Mutating a nanobody against a bacterial aspartyl protease

The target was an aspartyl protease from Eubacteriales. Its binding site consisted mainly of beta strands, with neighbouring loops and a helical patch.

Target sequence: MMVNLTFKHGLLYAEVELENNGKKVLISDVIVDTGAAHSIFLADYLNDLEIDIEENEELVVTYGYGGYANSSLRKRIEKISIGNIQLRDFKIDFGEIDPDERINGLLGLDFLKGAKVLIDLDELKIDMK

Starting nanobody sequence: QVQLVESGGGVVQAGGSLRLSCAASGSIFNILQMAWYRQAPGNVRRLVAAIYIEGDAINYEDSVRGRFTISRDNAENTVSLQMNSLKPEDTAIYYCNVAVGTDEPGTAIASWGQGTQVTVSS

The two are predicted to dock like this:
Amino acid sequence: MMVNLTFKHGLLYAEVELENNGKKVLISDVIVDTGAAHSIFLADYLNDLEIDIEENEELVVTYGYGGYANSSLRKRIEKISIGNIQLRDFKIDFGEIDPDERINGLLGLDFLKGAKVLIDLDELKIDMK
Amino acid sequence: QVQLVESGGGVVQAGGSLRLSCAASGSIFNILQMAWYRQAPGNVRRLVAAIYIEGDAINYEDSVRGRFTISRDNAENTVSLQMNSLKPEDTAIYYCNVAVGTDEPGTAIASWGQGTQVTVSS
């Protein structure tokens, strides 16, 4: 079944659902980003999923233009999905993304390749291969 | 393992200052980040300030920029946070963080202090 994408401001957007500990959160304004190696969502969503702080958590440090650096917490969650396309037991990052608050997450190649998706840029749809 | 000893929290009036300090010991080879995070009631733990050891980068949360200064002492593996012009919004549990790199570039294992309460009253 194909899932519709939204094209706005020069980017592709989708709604993504995260599930953990029997809790679900539906996240809008997630960029579908084939240029991102890893998926990342705002740290605020850790609350919605009731994910506790644990010792020895993975942290990812990224460097940007102009010497800017940032870090995020990498967490394993039970399920990530876009429509009926889903992956289980999946590591995603939680951290800061865009200070203008219009972007709630990036859905990266880790999900897109893992779920074996096809992206139709003419129809603005995403489906399983 | 990594062990973190935090100090310096407390109660202060708005406009006041506090200095947090944290000493790291144990398995601390290849540190990628020394940082302070904070957790306000009802919220997730968020970055306040970080020193990224490779490249000498320092990052501050926008709301503390110009008021807080993070610094480190390489010889003693300590990280400090000087907090000036404190506001009630700064009230939180502050956590020291040290992240030690793994074999995967850019990836680290985070260690956390027990947390120290900072309360800013109006």

The structures and binding effects described here may be plausible, but all were computed and none was measured. Residues are numbered sequentially along each chain, without an antibody numbering scheme.

In the starting model, the binder's CDR3 paired with a target strand, forming backbone hydrogen bonds from G106 to V61, A108 to L59, and A110 to N56 and E57. In CDR2, Y52 lay against target V61, Y63, A69, N70 and S71 and hydrogen-bonded to the side chain and backbone of S71. Framework R46 formed salt bridges with target D44 and E96. Each mutant was built on the running best and compared with it.

The first mutant combined Y52H, I109L and A110V, and the modelled interface deteriorated sharply. It had no reliable binding pose, so its contacts could not be read. Histidine may have filled the tyrosine's place poorly, or valine may have crowded the strand pairing near target E57 and L59, but these effects could not be separated.

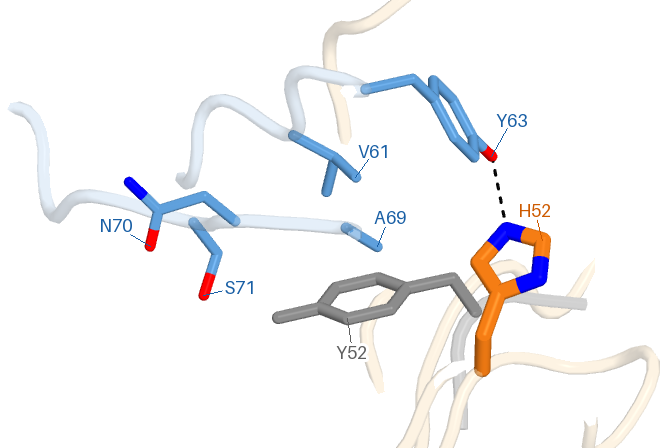
Y52H beside target V61, Y63 and S71, with the old side chain gray, the new one orange and target residues blue. Throughout, dashed lines are the polar contacts of just the one model drawn; some don't hold up in repeat predictions, and the text doesn't count them.

T107V, in CDR3, was predicted to stabilize the complex and became the running best. Valine rested against target E58 as threonine had. Elsewhere, the backbone of binder G55 gained a hydrogen bond to target Y63, while binder N59 stopped packing against target Y68. Valine replaces a hydroxyl with a methyl and favors an extended backbone, which may have suited this paired segment.

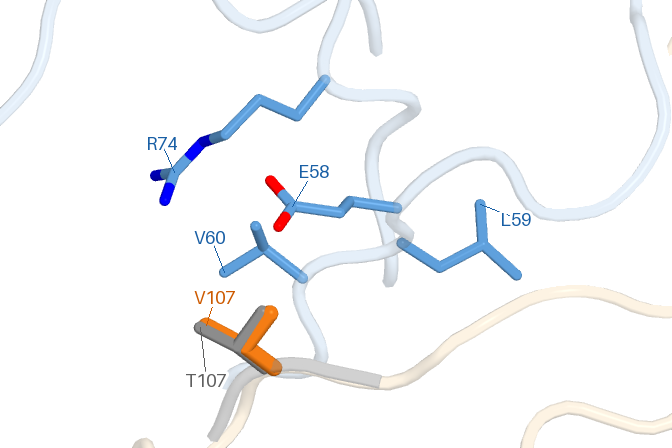
T107V with target E58, L59, V60 and R74.

Together, Q33L, I53M and A110Y were predicted to destabilize the complex severely. The nanobody could not be placed with confidence. Leucine could not keep the hydrogen bond from Q33, in CDR1, to target S71, and tyrosine added considerable bulk where A110 had met target L59. Either could have mattered, as could the change at I53, which had only grazed target Y63.

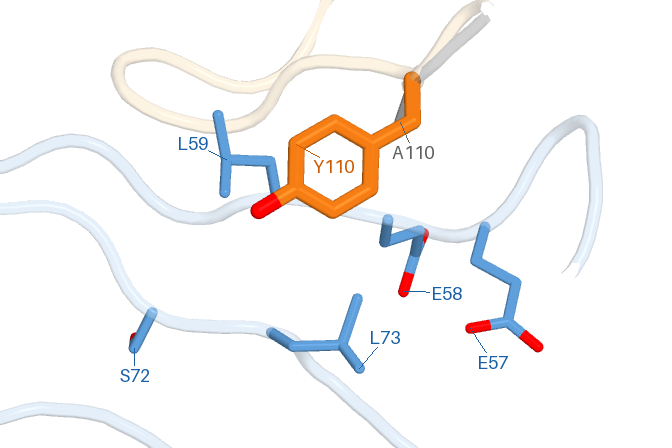
A110Y near target E57, L59 and L73.

With Y52R and E54I, both in CDR2, the modelled interface deteriorated greatly, and no dependable pose emerged. A flexible, charged arginine was probably a poor substitute for an aromatic ring between target V61 and A69. Binder E54 had bonded to target Y63 through its backbone, so the effect of changing its side chain was less clear.

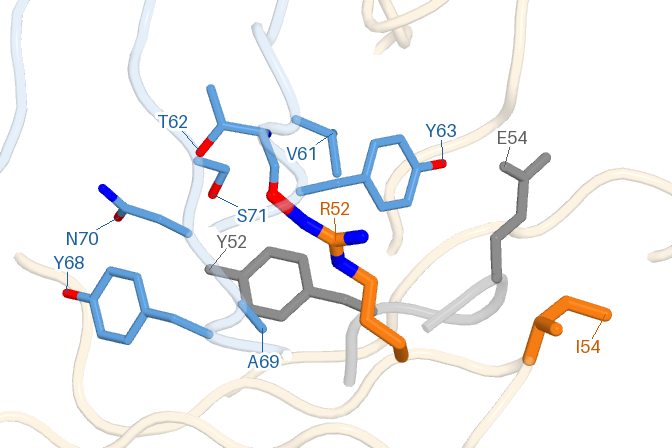
Y52R and E54I with target V61, Y63, A69 and S71.

The mutant carrying L32Y, I53T and I109E was predicted to destabilize the complex strongly. Its placement was uncertain. Binder L32 and I53 had made only glancing contact near target Y63, while I109 had leaned on target N56. A glutamate there may have been repelled by the acidic target strand, although the other mutations could also have contributed.

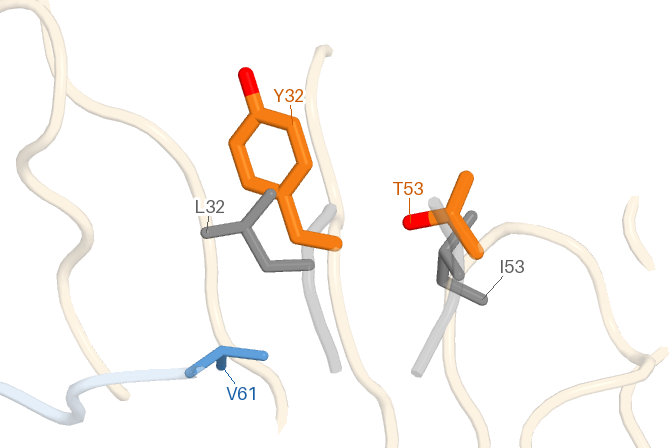
L32Y and I53T near target V61, with the mutant laid onto the earlier design's pose.

When G106S, V107I and A108L were introduced into CDR3, the modelled interface deteriorated. The backbone pairing survived, and the larger side chains added contacts, I107 with target V60 and L108 with target V61. However, target Y63 lost its packing with binder Y52 and its hydrogen bonds to the backbones of E54 and G55. Extra bulk in one loop may thus have unseated another.

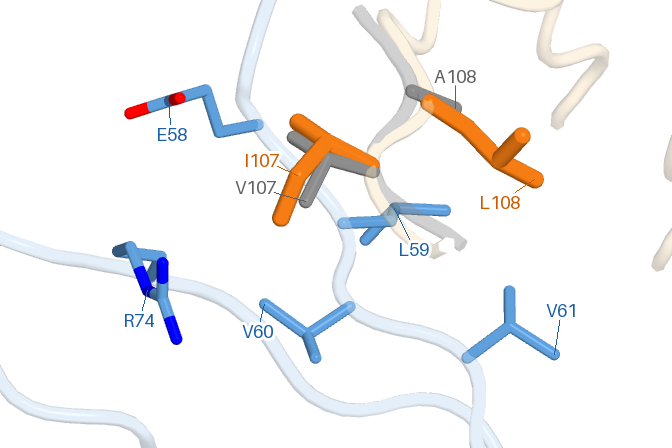
V107I and A108L beside target E58, L59, V60 and V61.

Y52L with G106A was predicted to destabilize the complex greatly. A106 kept the backbone bond to target V61, but L52 reached only Y63 and A69 and made no hydrogen bonds to S71. The bonds from binder E54 and G55 to target Y63 also disappeared. New contacts, including binder A57 against target G67 and A69, apparently could not compensate. Loss of the tyrosine seemed the likelier cause, though this pair did not isolate it.

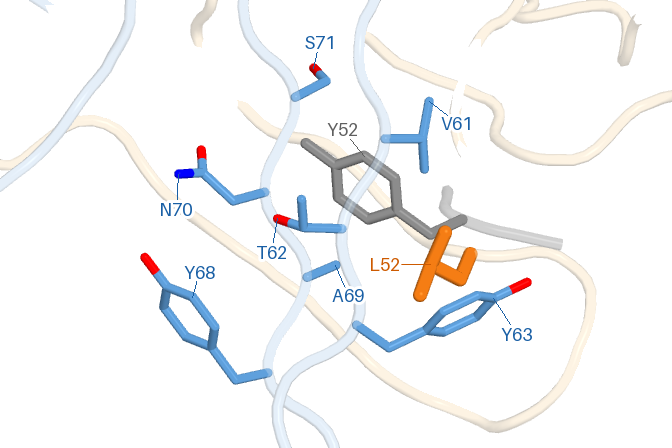
Y52L among target V61, Y63, A69 and S71.

The modelled interface deteriorated steeply with Y52W and A108L, leaving no trustworthy pose. Tryptophan is aromatic, but it is larger than tyrosine and lacks the hydroxyl, so it may have fitted poorly beside target S71. The leucine, in the segment paired with target L59, could have added to the difficulty.

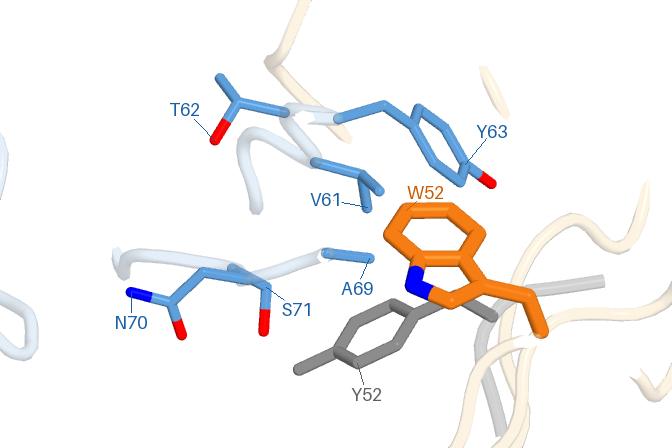
Y52W near target V61, Y63 and S71, with the mutant superimposed on the earlier design's pose.

Combining Y52N with A108K was predicted to destabilize the complex severely. No clear binding arrangement was found. Asparagine can form hydrogen bonds but has little of tyrosine's reach or surface, and lysine put a long, charged chain near the target's nonpolar L59 and V61. Both were plausible liabilities, and the running best still carried only T107V.

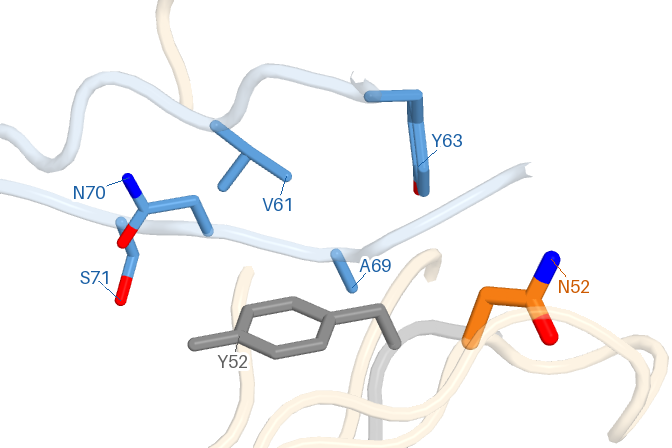
Y52N with target V61, Y63, A69, N70 and S71.

With G55R and A57I in CDR2, the modelled interface improved, and both mutations joined the running best. R55 lay against target Y63, replacing the glycine's backbone hydrogen bond. Where A57 had scarcely reached target G67 and A69, isoleucine packed against both and against Y63. Binder E54 also traded its hydrogen bond to Y63 for packing, while binder Q33 and A99 came into contact with target L59. Covering more of the Y63 ring probably helped, though neither mutation could be credited alone.

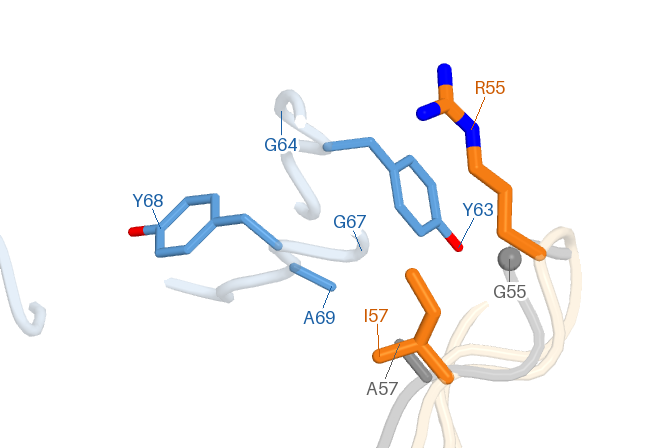
G55R and A57I around target Y63, G67 and A69.

E54S left the modelled interface essentially unchanged and was not kept. Serine hydrogen-bonded to target Y63 where glutamate had packed against it, and framework V44 lost contact with target L46. The gains and losses seemed roughly to balance, showing that a new hydrogen bond need not bring a net benefit.

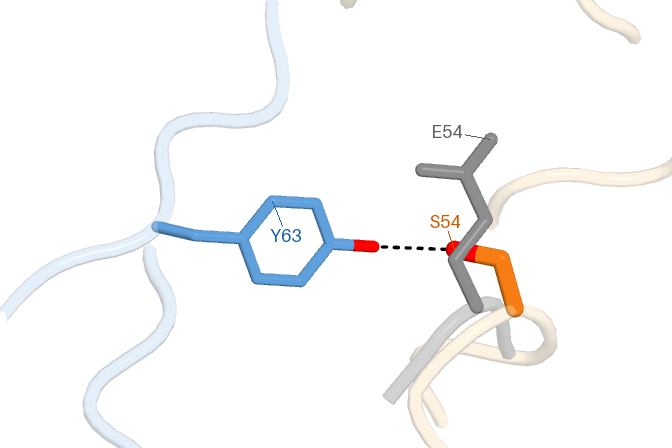
E54S next to target Y63.

Q33N was predicted to destabilize the complex. The shorter amide still hydrogen-bonded to target S71 but no longer reached L59. Packing of binder A99 against L59, and of binder E54 against target Y63, was lost too. Glutamine's extra methylene apparently let it serve a polar and a nonpolar partner at once.

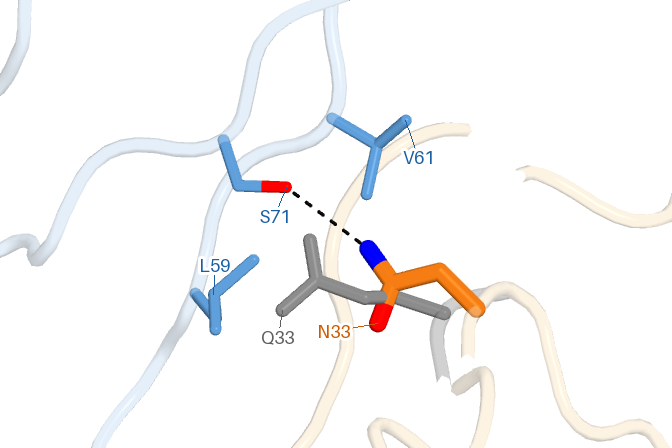
Q33N with target L59, V61 and S71.

The modelled interface improved with F29S, A108G and I109T, making this mutant the running best. Position 29, in CDR1, had no consistent target contact before or after. G108 kept the backbone bond to target L59, T109 stayed against target N56, and framework V44 gained contact with target D44. Threonine retains isoleucine's branching and may better suit a polar neighbour, but the contacts did not clearly explain the gain or single out a mutation.

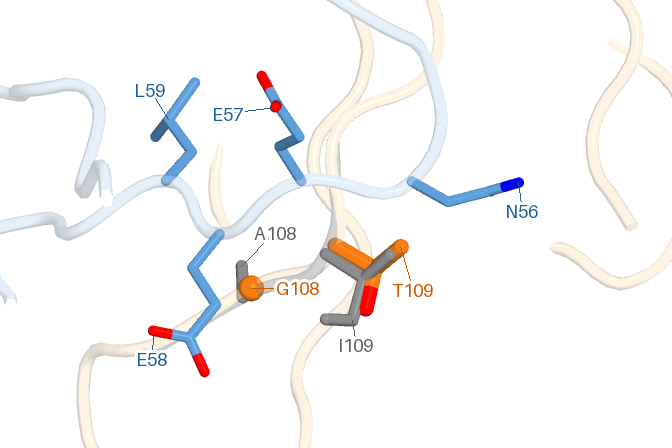
A108G and I109T along target N56, E57, E58 and L59.

Y52P alone made the modelled interface deteriorate sharply. Of the tyrosine's target partners, proline touched only Y63, and the hydrogen bonds from this position to S71 were gone. Binder Q33 also shifted its packing from target L59 to V61. This single mutation gave direct evidence that position 52 mattered, although proline may have distorted the backbone as well as removing the aromatic ring.

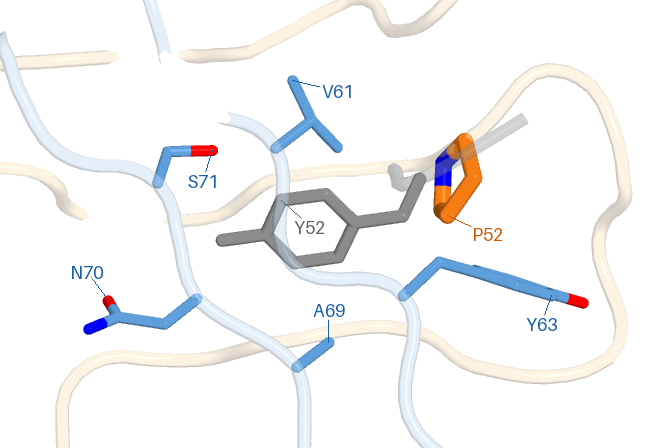
Y52P beside target V61, Y63, A69 and S71.

Q33S paired with E54R was predicted to destabilize the complex strongly, and the pose could not be established. Serine was probably too short to span target L59 and S71, consistent with Q33N. Arginine also reversed the charge at position 54, beside binder R55 and target Y63, so the cause remained ambiguous.

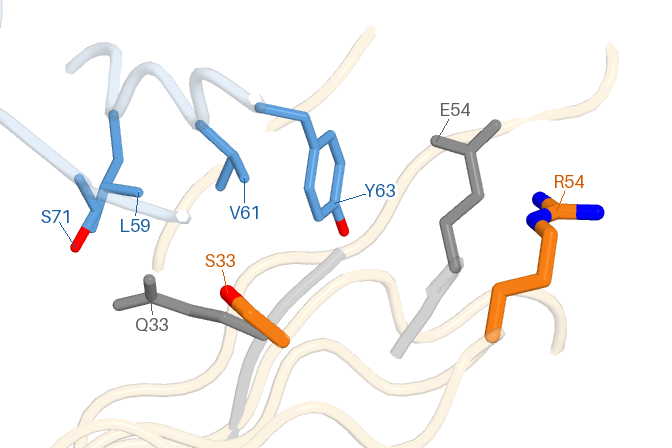
Q33S and E54R near target L59, Y63 and S71, with the mutant overlaid on the earlier design's pose.

After I53P, the modelled interface was about as good as before, and the running best was retained. Isoleucine had only brushed target Y63, and proline made no lasting contact. Binder Y52 lost its packing with target N70 and its bond to the S71 backbone, and binder E54 lost its packing with Y63. Why these losses cost so little was not evident from the contacts.

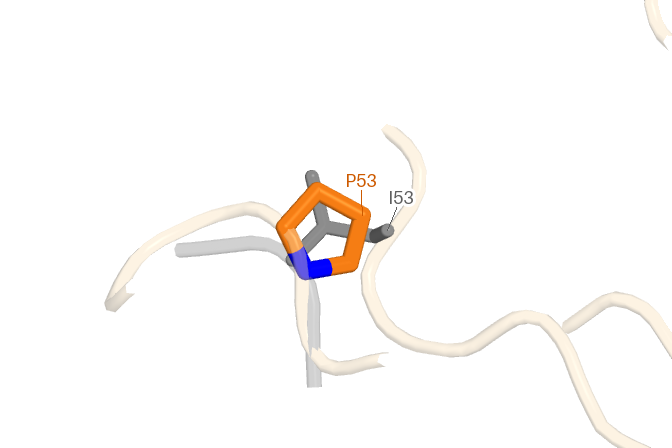
I53P, with no target residue close enough to be drawn.

With A99V, in CDR3, the modelled interface deteriorated. Valine touched target L59 as alanine had, but binder Q33 lost its contact there, suggesting competition for space. In the framework, G42 lost a backbone hydrogen bond to target N47, while V44 gained one and moved off target A43. A restored bond from the binder's E54 backbone to target Y63 apparently did not make up the difference.

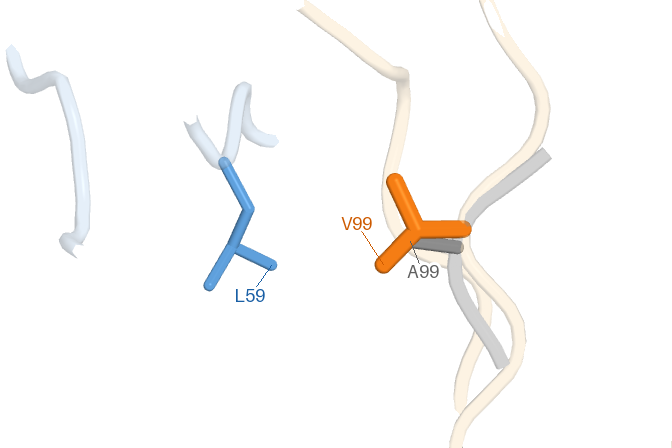
A99V against target L59.

The best design overall carried F29S, G55R, A57I, T107V, A108G and I109T, and its modelled interface was confidently placed and greatly improved over the start.

Final nanobody sequence: QVQLVESGGGVVQAGGSLRLSCAASGSISNILQMAWYRQAPGNVRRLVAAIYIERDIINYEDSVRGRFTISRDNAENTVSLQMNSLKPEDTAIYYCNVAVGTDEPGVGTASWGQGTQVTVSS

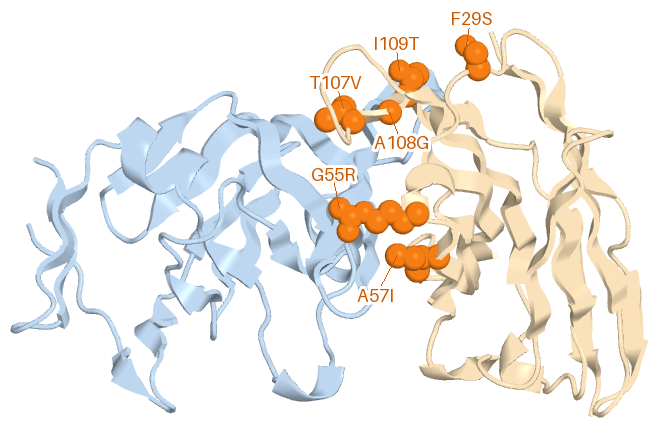
The whole final complex, with the target pale blue, the binder pale orange and side chains that differ from the start as orange spheres.

For this target, the predictions favored a binder with tyrosine at position 52, packing between target V61, Y63 and A69 and hydrogen-bonding to S71. Every mutant that replaced it fared far worse, though most carried other mutations too. They also favored glutamine at 33, long enough to reach both target L59 and S71, with a small alanine at 99. Around target Y63, the long arginine at 55 and nonpolar isoleucine at 57 were preferred as a pair, while positions 53 and 54 tolerated proline and serine respectively.

In CDR3, the predictions favored backbone pairing through positions 106, 108 and 110, with small residues there and beta-branched valine and threonine at 107 and 109. The framework completed the modelled interface, with V44 on the helical patch, R46 bridging to target D44 and E96, and R45 and W112 against target I53, though none of these was varied. The changes to avoid were replacing Y52, shortening Q33, enlarging A99 and, less certainly, adding bulk or charge along the paired stretch of CDR3.